# Fitting a minibinder to an acidic and hydrophobic face of a TetR regulator

How can a small protein cover a surface that is acidic in one stretch and greasy in the next? Carboxylates need polar partners to make up for the water they lose on binding, while hydrocarbon needs a close fit. This site, on a TetR family transcriptional regulator from Bacillales, presented both problems to a 69-residue minibinder.

Target sequence: MSSEDIKIDPRIKRTKKMFKQALISLIREDSDQTKLTVQRIADRAELNRATFYLHYDGIDDLMEQMIEEILDEMYQTITIDAIKNSSSHSPSYPALTSFLEHFYQNAGLYHVMLENKAFHDRVFGMLLDIITLWGEERKIKGRPFHVLNEVIASSTLGIVTWWLKERTPYSPNYMAHQITLLVNGEK

Starting binder: MNMLSLRLRHLAKRVHRRQARARRRLAEAGNELAVAEAEADFQETVEKVRARFGEEAVREFLEELRRLQ

Every structure and outcome below is a model's prediction, untested at the bench.

The binder's first helix ran from a hydrophobic patch around target A82 and L133, past Y75, and along the acidic D72, E68, D61 and D57. Its second helix reached target I6, I8 and I12. Each mutant carried two changes to the binder and was compared with the parent, the best design up to that point.

## Mutant 1: R25E+A40G

Predicted affinity for R25E+A40G fell far below the parent's. Binder R25, in the first helix, had formed a salt bridge with target D57 and hydrogen-bonded to the backbone of Y53, L54 and H55. Glutamate lost these bonds and set a negative charge beside D57. In the second helix, glycine gave up most of A40's contact with target I6 and I8. Repulsion was a likely culprit, though glycine may also have loosened the helix.

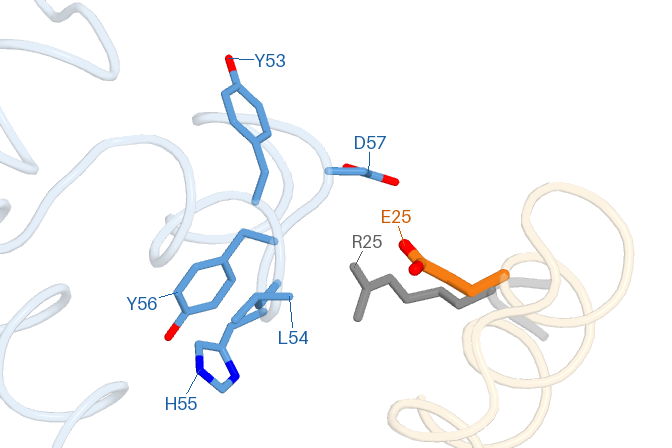
R25E beside target Y53, L54, H55, Y56 and D57, with the old side chain gray, the new one orange and target residues blue. In every panel, a dashed line is a polar contact in that particular model; only those that persist from model to model count as bonds in the text.

## Mutant 2: L11F+R14N

All told, L11F+R14N was predicted to bind about as well as the parent. Binder L11 had only grazed target D72, whereas phenylalanine lay against D72, Y75 and Q76. N14 replaced arginine's salt bridge to target D72 with hydrogen bonds to D72, R122 and the E68 backbone. Gains and losses may have cancelled.

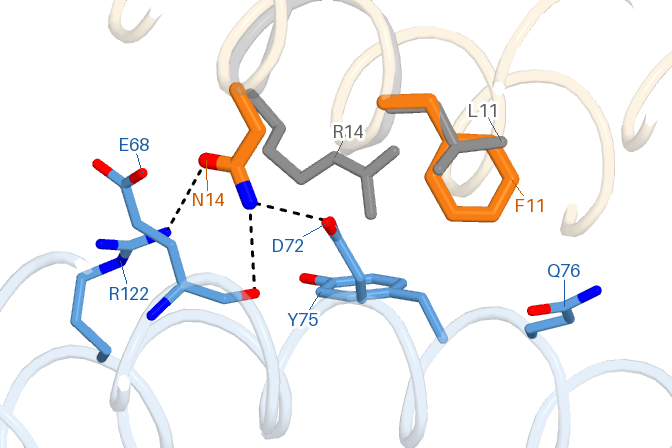
L11F and R14N with target E68, D72, Y75, Q76 and R122.

## Mutant 3: R17Y+A40I

Modelled binding under R17Y+A40I was impaired. Tyrosine rested against target E64 but lost binder R17's salt bridge to E68, and binder R18 lost its own bridge to that residue. Isoleucine at 40 touched the same target I6 and I8 as alanine had. Losing the charge pairs plausibly outweighed any relief from removing a positive charge near target R122.

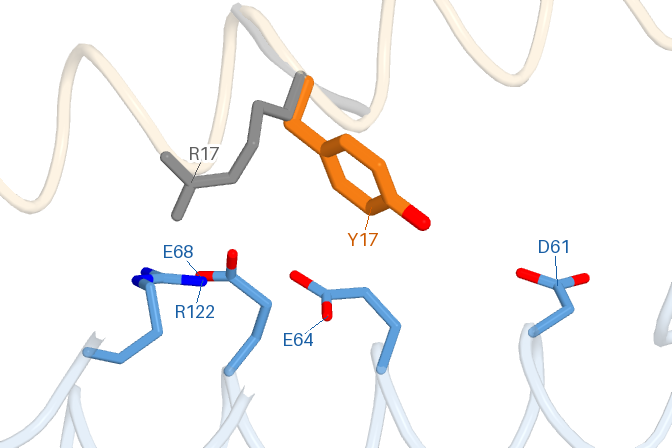
R17Y near target D61, E64, E68 and R122.

## Mutant 4: R21E+R52K

With R21E+R52K, computed affinity dropped steeply. Binder R21 had paired with target D61, leaned on Q65 and hydrogen-bonded to the H55 backbone. Glutamate instead faced the negative charges of D57 and D61. Binder position 52 made only glancing contact before and after, so the charge reversal was the likelier cause.

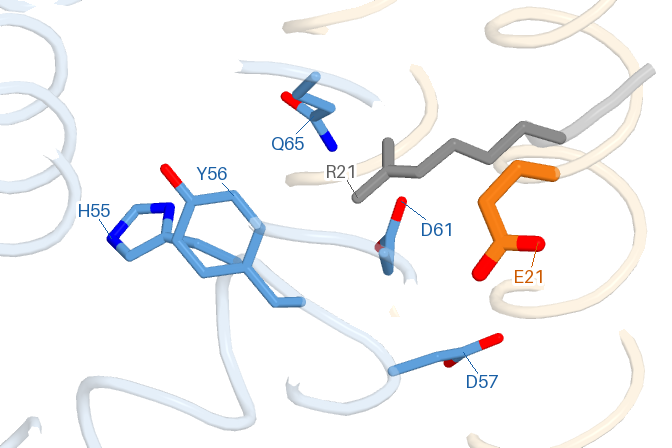
R21E among target H55, Y56, D57, D61 and Q65.

## Mutant 5: L4A+A36K

The L4A+A36K mutant was expected to bind much like the parent. Binder position 4 skimmed target T79, and position 36 skimmed I6 and I8, with either old or new side chains. Both apparently sat too near the rim to matter much.

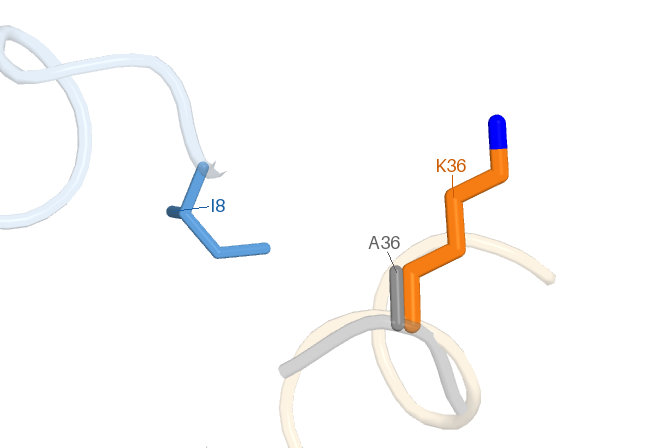
A36K next to target I8.

## Mutant 6: M3Y+R18N

Predicted binding improved under M3Y+R18N. Binder M3 had nestled against target I78, A82, A95 and L133. Tyrosine kept the last three and traded I78 for T79, its broad ring perhaps covering the patch better. N18 gave up a salt bridge to target E68 and only brushed Q65. Neither change was tested alone, and both passed into the new parent.

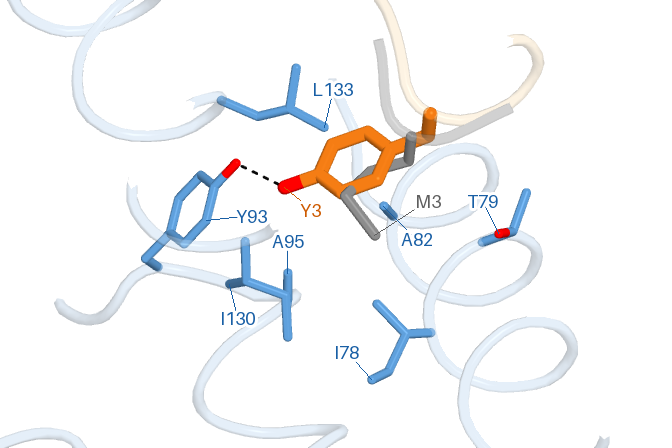
M3Y with target I78, T79, A82, Y93, A95, I130 and L133.

## Mutant 7: L33I+V46A

Affinity was predicted to decline with L33I+V46A. Binder L33, in the second helix, had spanned target I12 and L54, but isoleucine reached only L54. Alanine at 46 lost valine's contact with target M1. Both changes removed hydrophobic contact, so either could have been responsible.

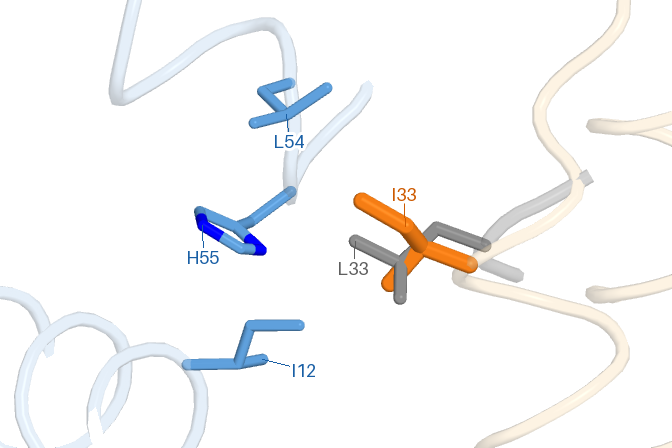
L33I beside target I12, L54 and H55.

## Mutant 8: L6D+R50L

Overall, L6D+R50L was predicted to bind far more weakly. The model could not place it reliably, so its contacts were unknown. In the parent, binder L6 lay against target Y75, D129 and L133, while R50 merely grazed target M1. Aspartate at 6 would have put a charge against hydrophobic surface and beside another carboxylate, a plausible reason for the drop.

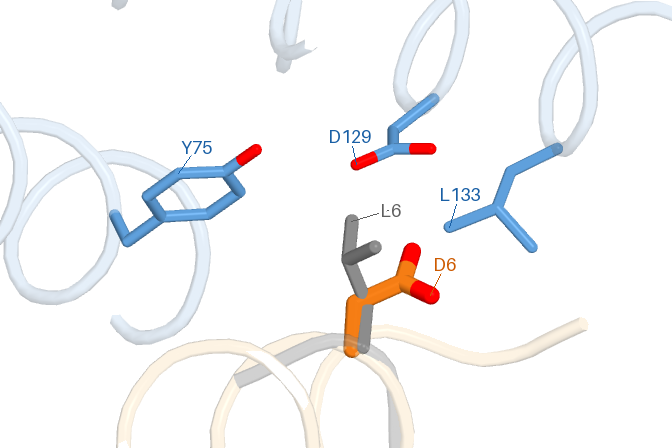
L6D, laid onto the parent's pose, with target Y75, D129 and L133.

## Mutant 9: R21T+E47W

Modelled binding under R21T+E47W was severely impaired. The short threonine lost binder R21's hold on target H55, D61 and Q65. Binder position 47 had no lasting target contact as either residue. With mutant 4, this suggested that position 21 needed arginine's reach and charge, since even a neutral replacement fared badly.

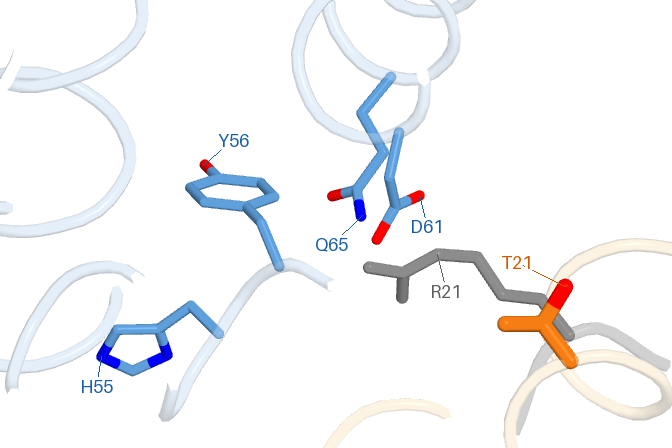
R21T near target H55, Y56, D61 and Q65.

## Mutant 10: R7Y+R52Q

Computed affinity rose with R7Y+R52Q. Binder R7 had touched target Q76 and T79 and hydrogen-bonded to Q76. Tyrosine lost that bond but extended its contact to Y75, while binder Q52 made a hydrogen bond to Q76 from the second helix. A ring and an amide seemed to suit this uncharged stretch, and the pair was carried forward.

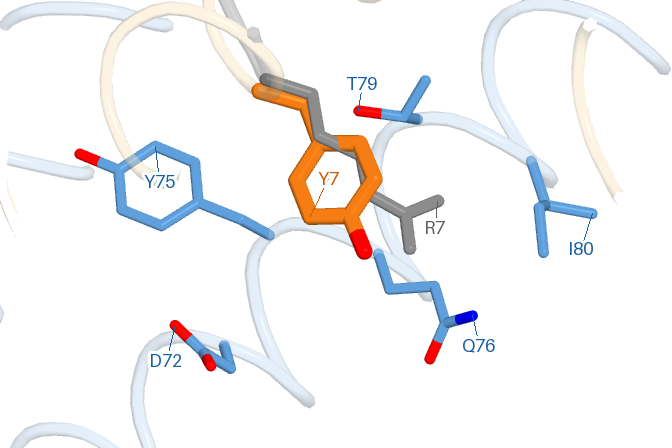
R7Y with target D72, Y75, Q76, T79 and I80.

## Mutant 11: L4M+E37T

On balance, L4M+E37T bound no differently in the model. Methionine at binder position 4 made lighter contact with target T79 than leucine had, and T37 lost the salt bridge to target K16. That bridge appeared to contribute little.

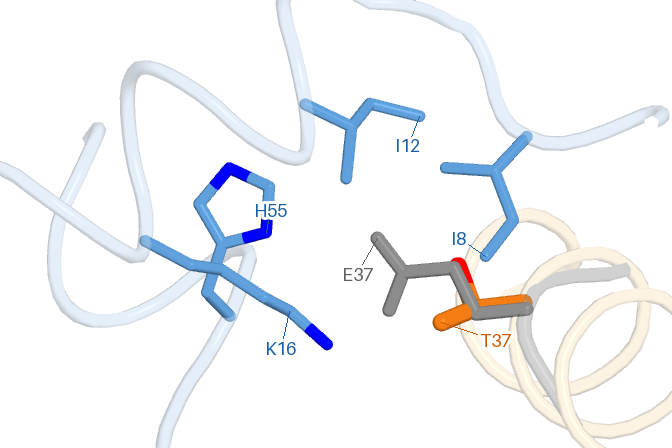
E37T near target I8, I12, K16 and H55.

## Mutant 12: R17K+R25F

Predicted binding was preserved under R17K+R25F. Binder K17 kept the salt bridge to target E68 and added one to E64. F25 lost arginine's backbone hydrogen bonds and its bridge to target D57, yet still lay against Y56 and D57. Position 25 could therefore do without a positive charge here, perhaps because the ring or the new lysine bridge compensated.

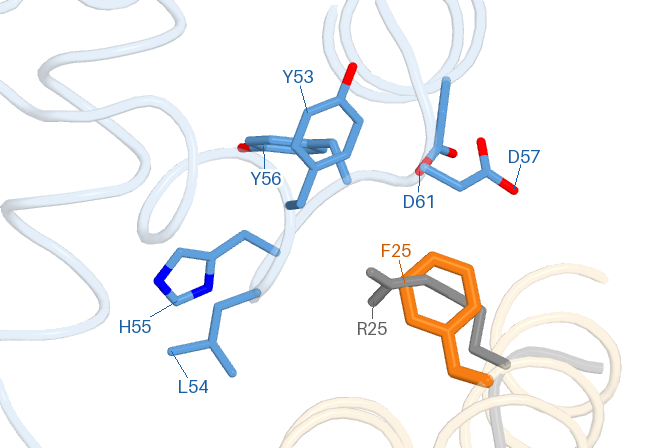
R25F beside target Y53, L54, H55, Y56, D57 and D61.

## Mutant 13: Y7F+E32P

Y7F+E32P retained roughly the parent's predicted affinity. Binder F7 covered target Y75, Q76 and T79 just as tyrosine had, suggesting that the ring mattered more than the hydroxyl. Binder position 32 stayed clear of the target, and proline was probably tolerated because it fell at the start of the second helix.

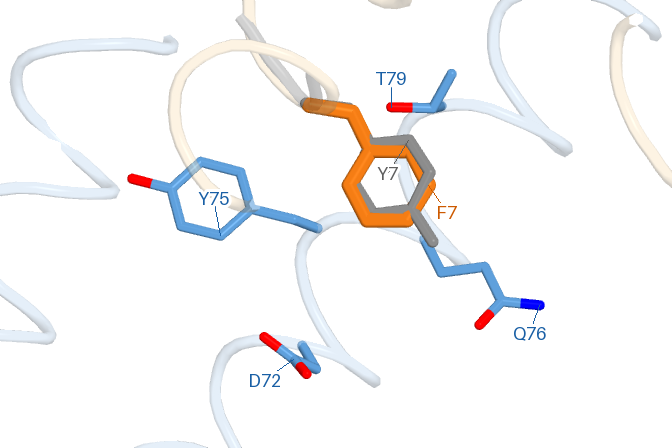
Y7F with target D72, Y75, Q76 and T79.

## Mutant 14: R14N+Q43W

Taken together, R14N+Q43W was expected to bind more weakly. Binder N14 kept a hydrogen bond to target D72 but lost the salt bridge and the contact with E68. W43 spread over target M1, S3 and I6 without a net benefit. R14N had been tolerated in mutant 2, where F11 and richer hydrogen bonding may have compensated, so blame could not be assigned cleanly.

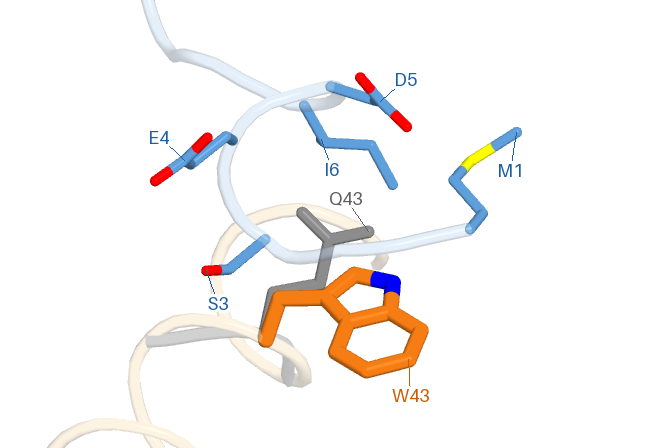
Q43W beside target M1, S3, E4, D5 and I6.

## Mutant 15: R25E+E37S

Modelled binding suffered under R25E+E37S. Binder E25 again lost arginine's bonds, this time sitting near both target D57 and D61, and binder R21 lost its hydrogen bond to target H55. S37 gave up the bridge to target K16, a loss tolerated in mutant 11. Since phenylalanine had been accepted at 25, the negative charge looked like the main problem.

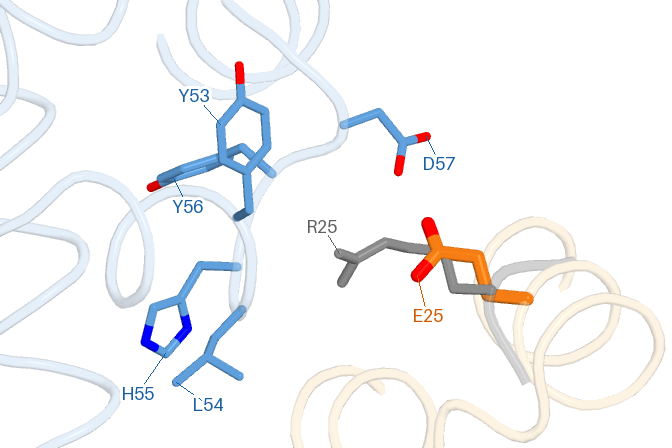
R25E with target Y53, L54, H55, Y56 and D57.

## Mutant 16: H10F+K48R

Predicted affinity for H10F+K48R surpassed the parent's. Binder F10 kept histidine's contacts with target L71, D72 and Y75, offering a greasier ring but no hydrogen bond to D72. That carboxylate gained a hydrogen bond from binder Y7 and a salt bridge from R48, where lysine had made no lasting contact. The changes may have complemented each other, and both were kept.

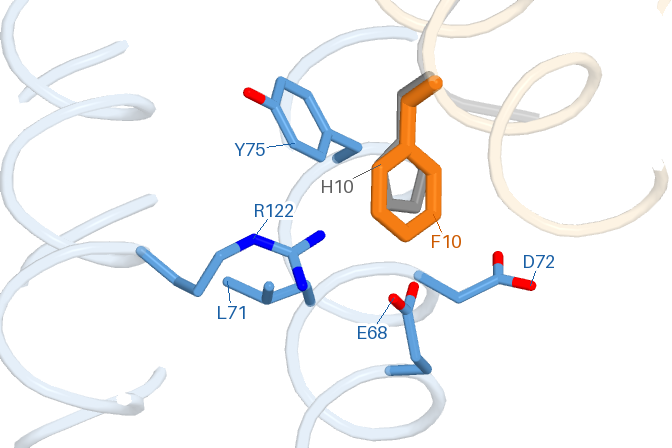
H10F among target E68, L71, D72, Y75 and R122.

## What this target wants

The best design overall was mutant 16, carrying M3Y+R7Y+H10F+R18N+K48R+R52Q. It was predicted to bind far better than the starting design, with a confidently modelled interface.

Final binder: MNYLSLYLRFLAKRVHRNQARARRRLAEAGNELAVAEAEADFQETVERVRAQFGEEAVREFLEELRRLQ

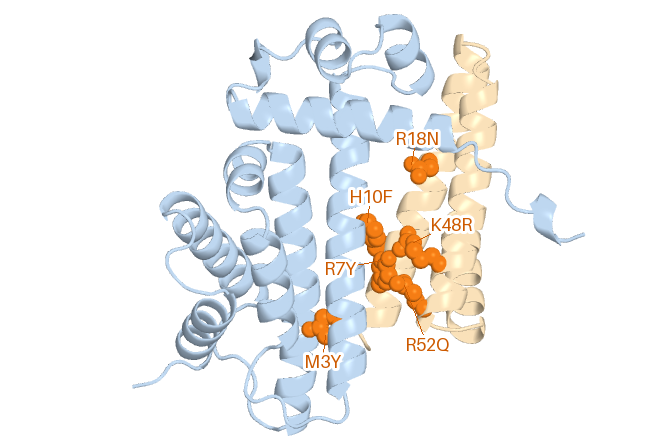
The final complex, with the target pale blue, the binder pale orange and side chains that differ from the start as orange spheres.

The predictions favored aromatic rings at binder positions 3, 7 and 10, covering the target from A82 and L133 to Y75 and L71, although each arrived with a partner change. They also favored keeping leucine at binder positions 6 and 33.

Along the acidic stretch, they favored long, positive binder side chains: above all R21 for target D61 and the H55 backbone, then arginine or lysine at 17 for E68, and R14 and R48 for D72. Binder position 25 accepted arginine or, alongside K17, phenylalanine. Q52 supplied a neutral partner for target Q76, while binder positions 4, 32, 36 and 37 looked forgiving.

The changes to avoid, going by the predictions, were acidic residues at binder positions 6, 21 and 25, a short side chain at 21, and trimming the second helix's hydrophobic contacts.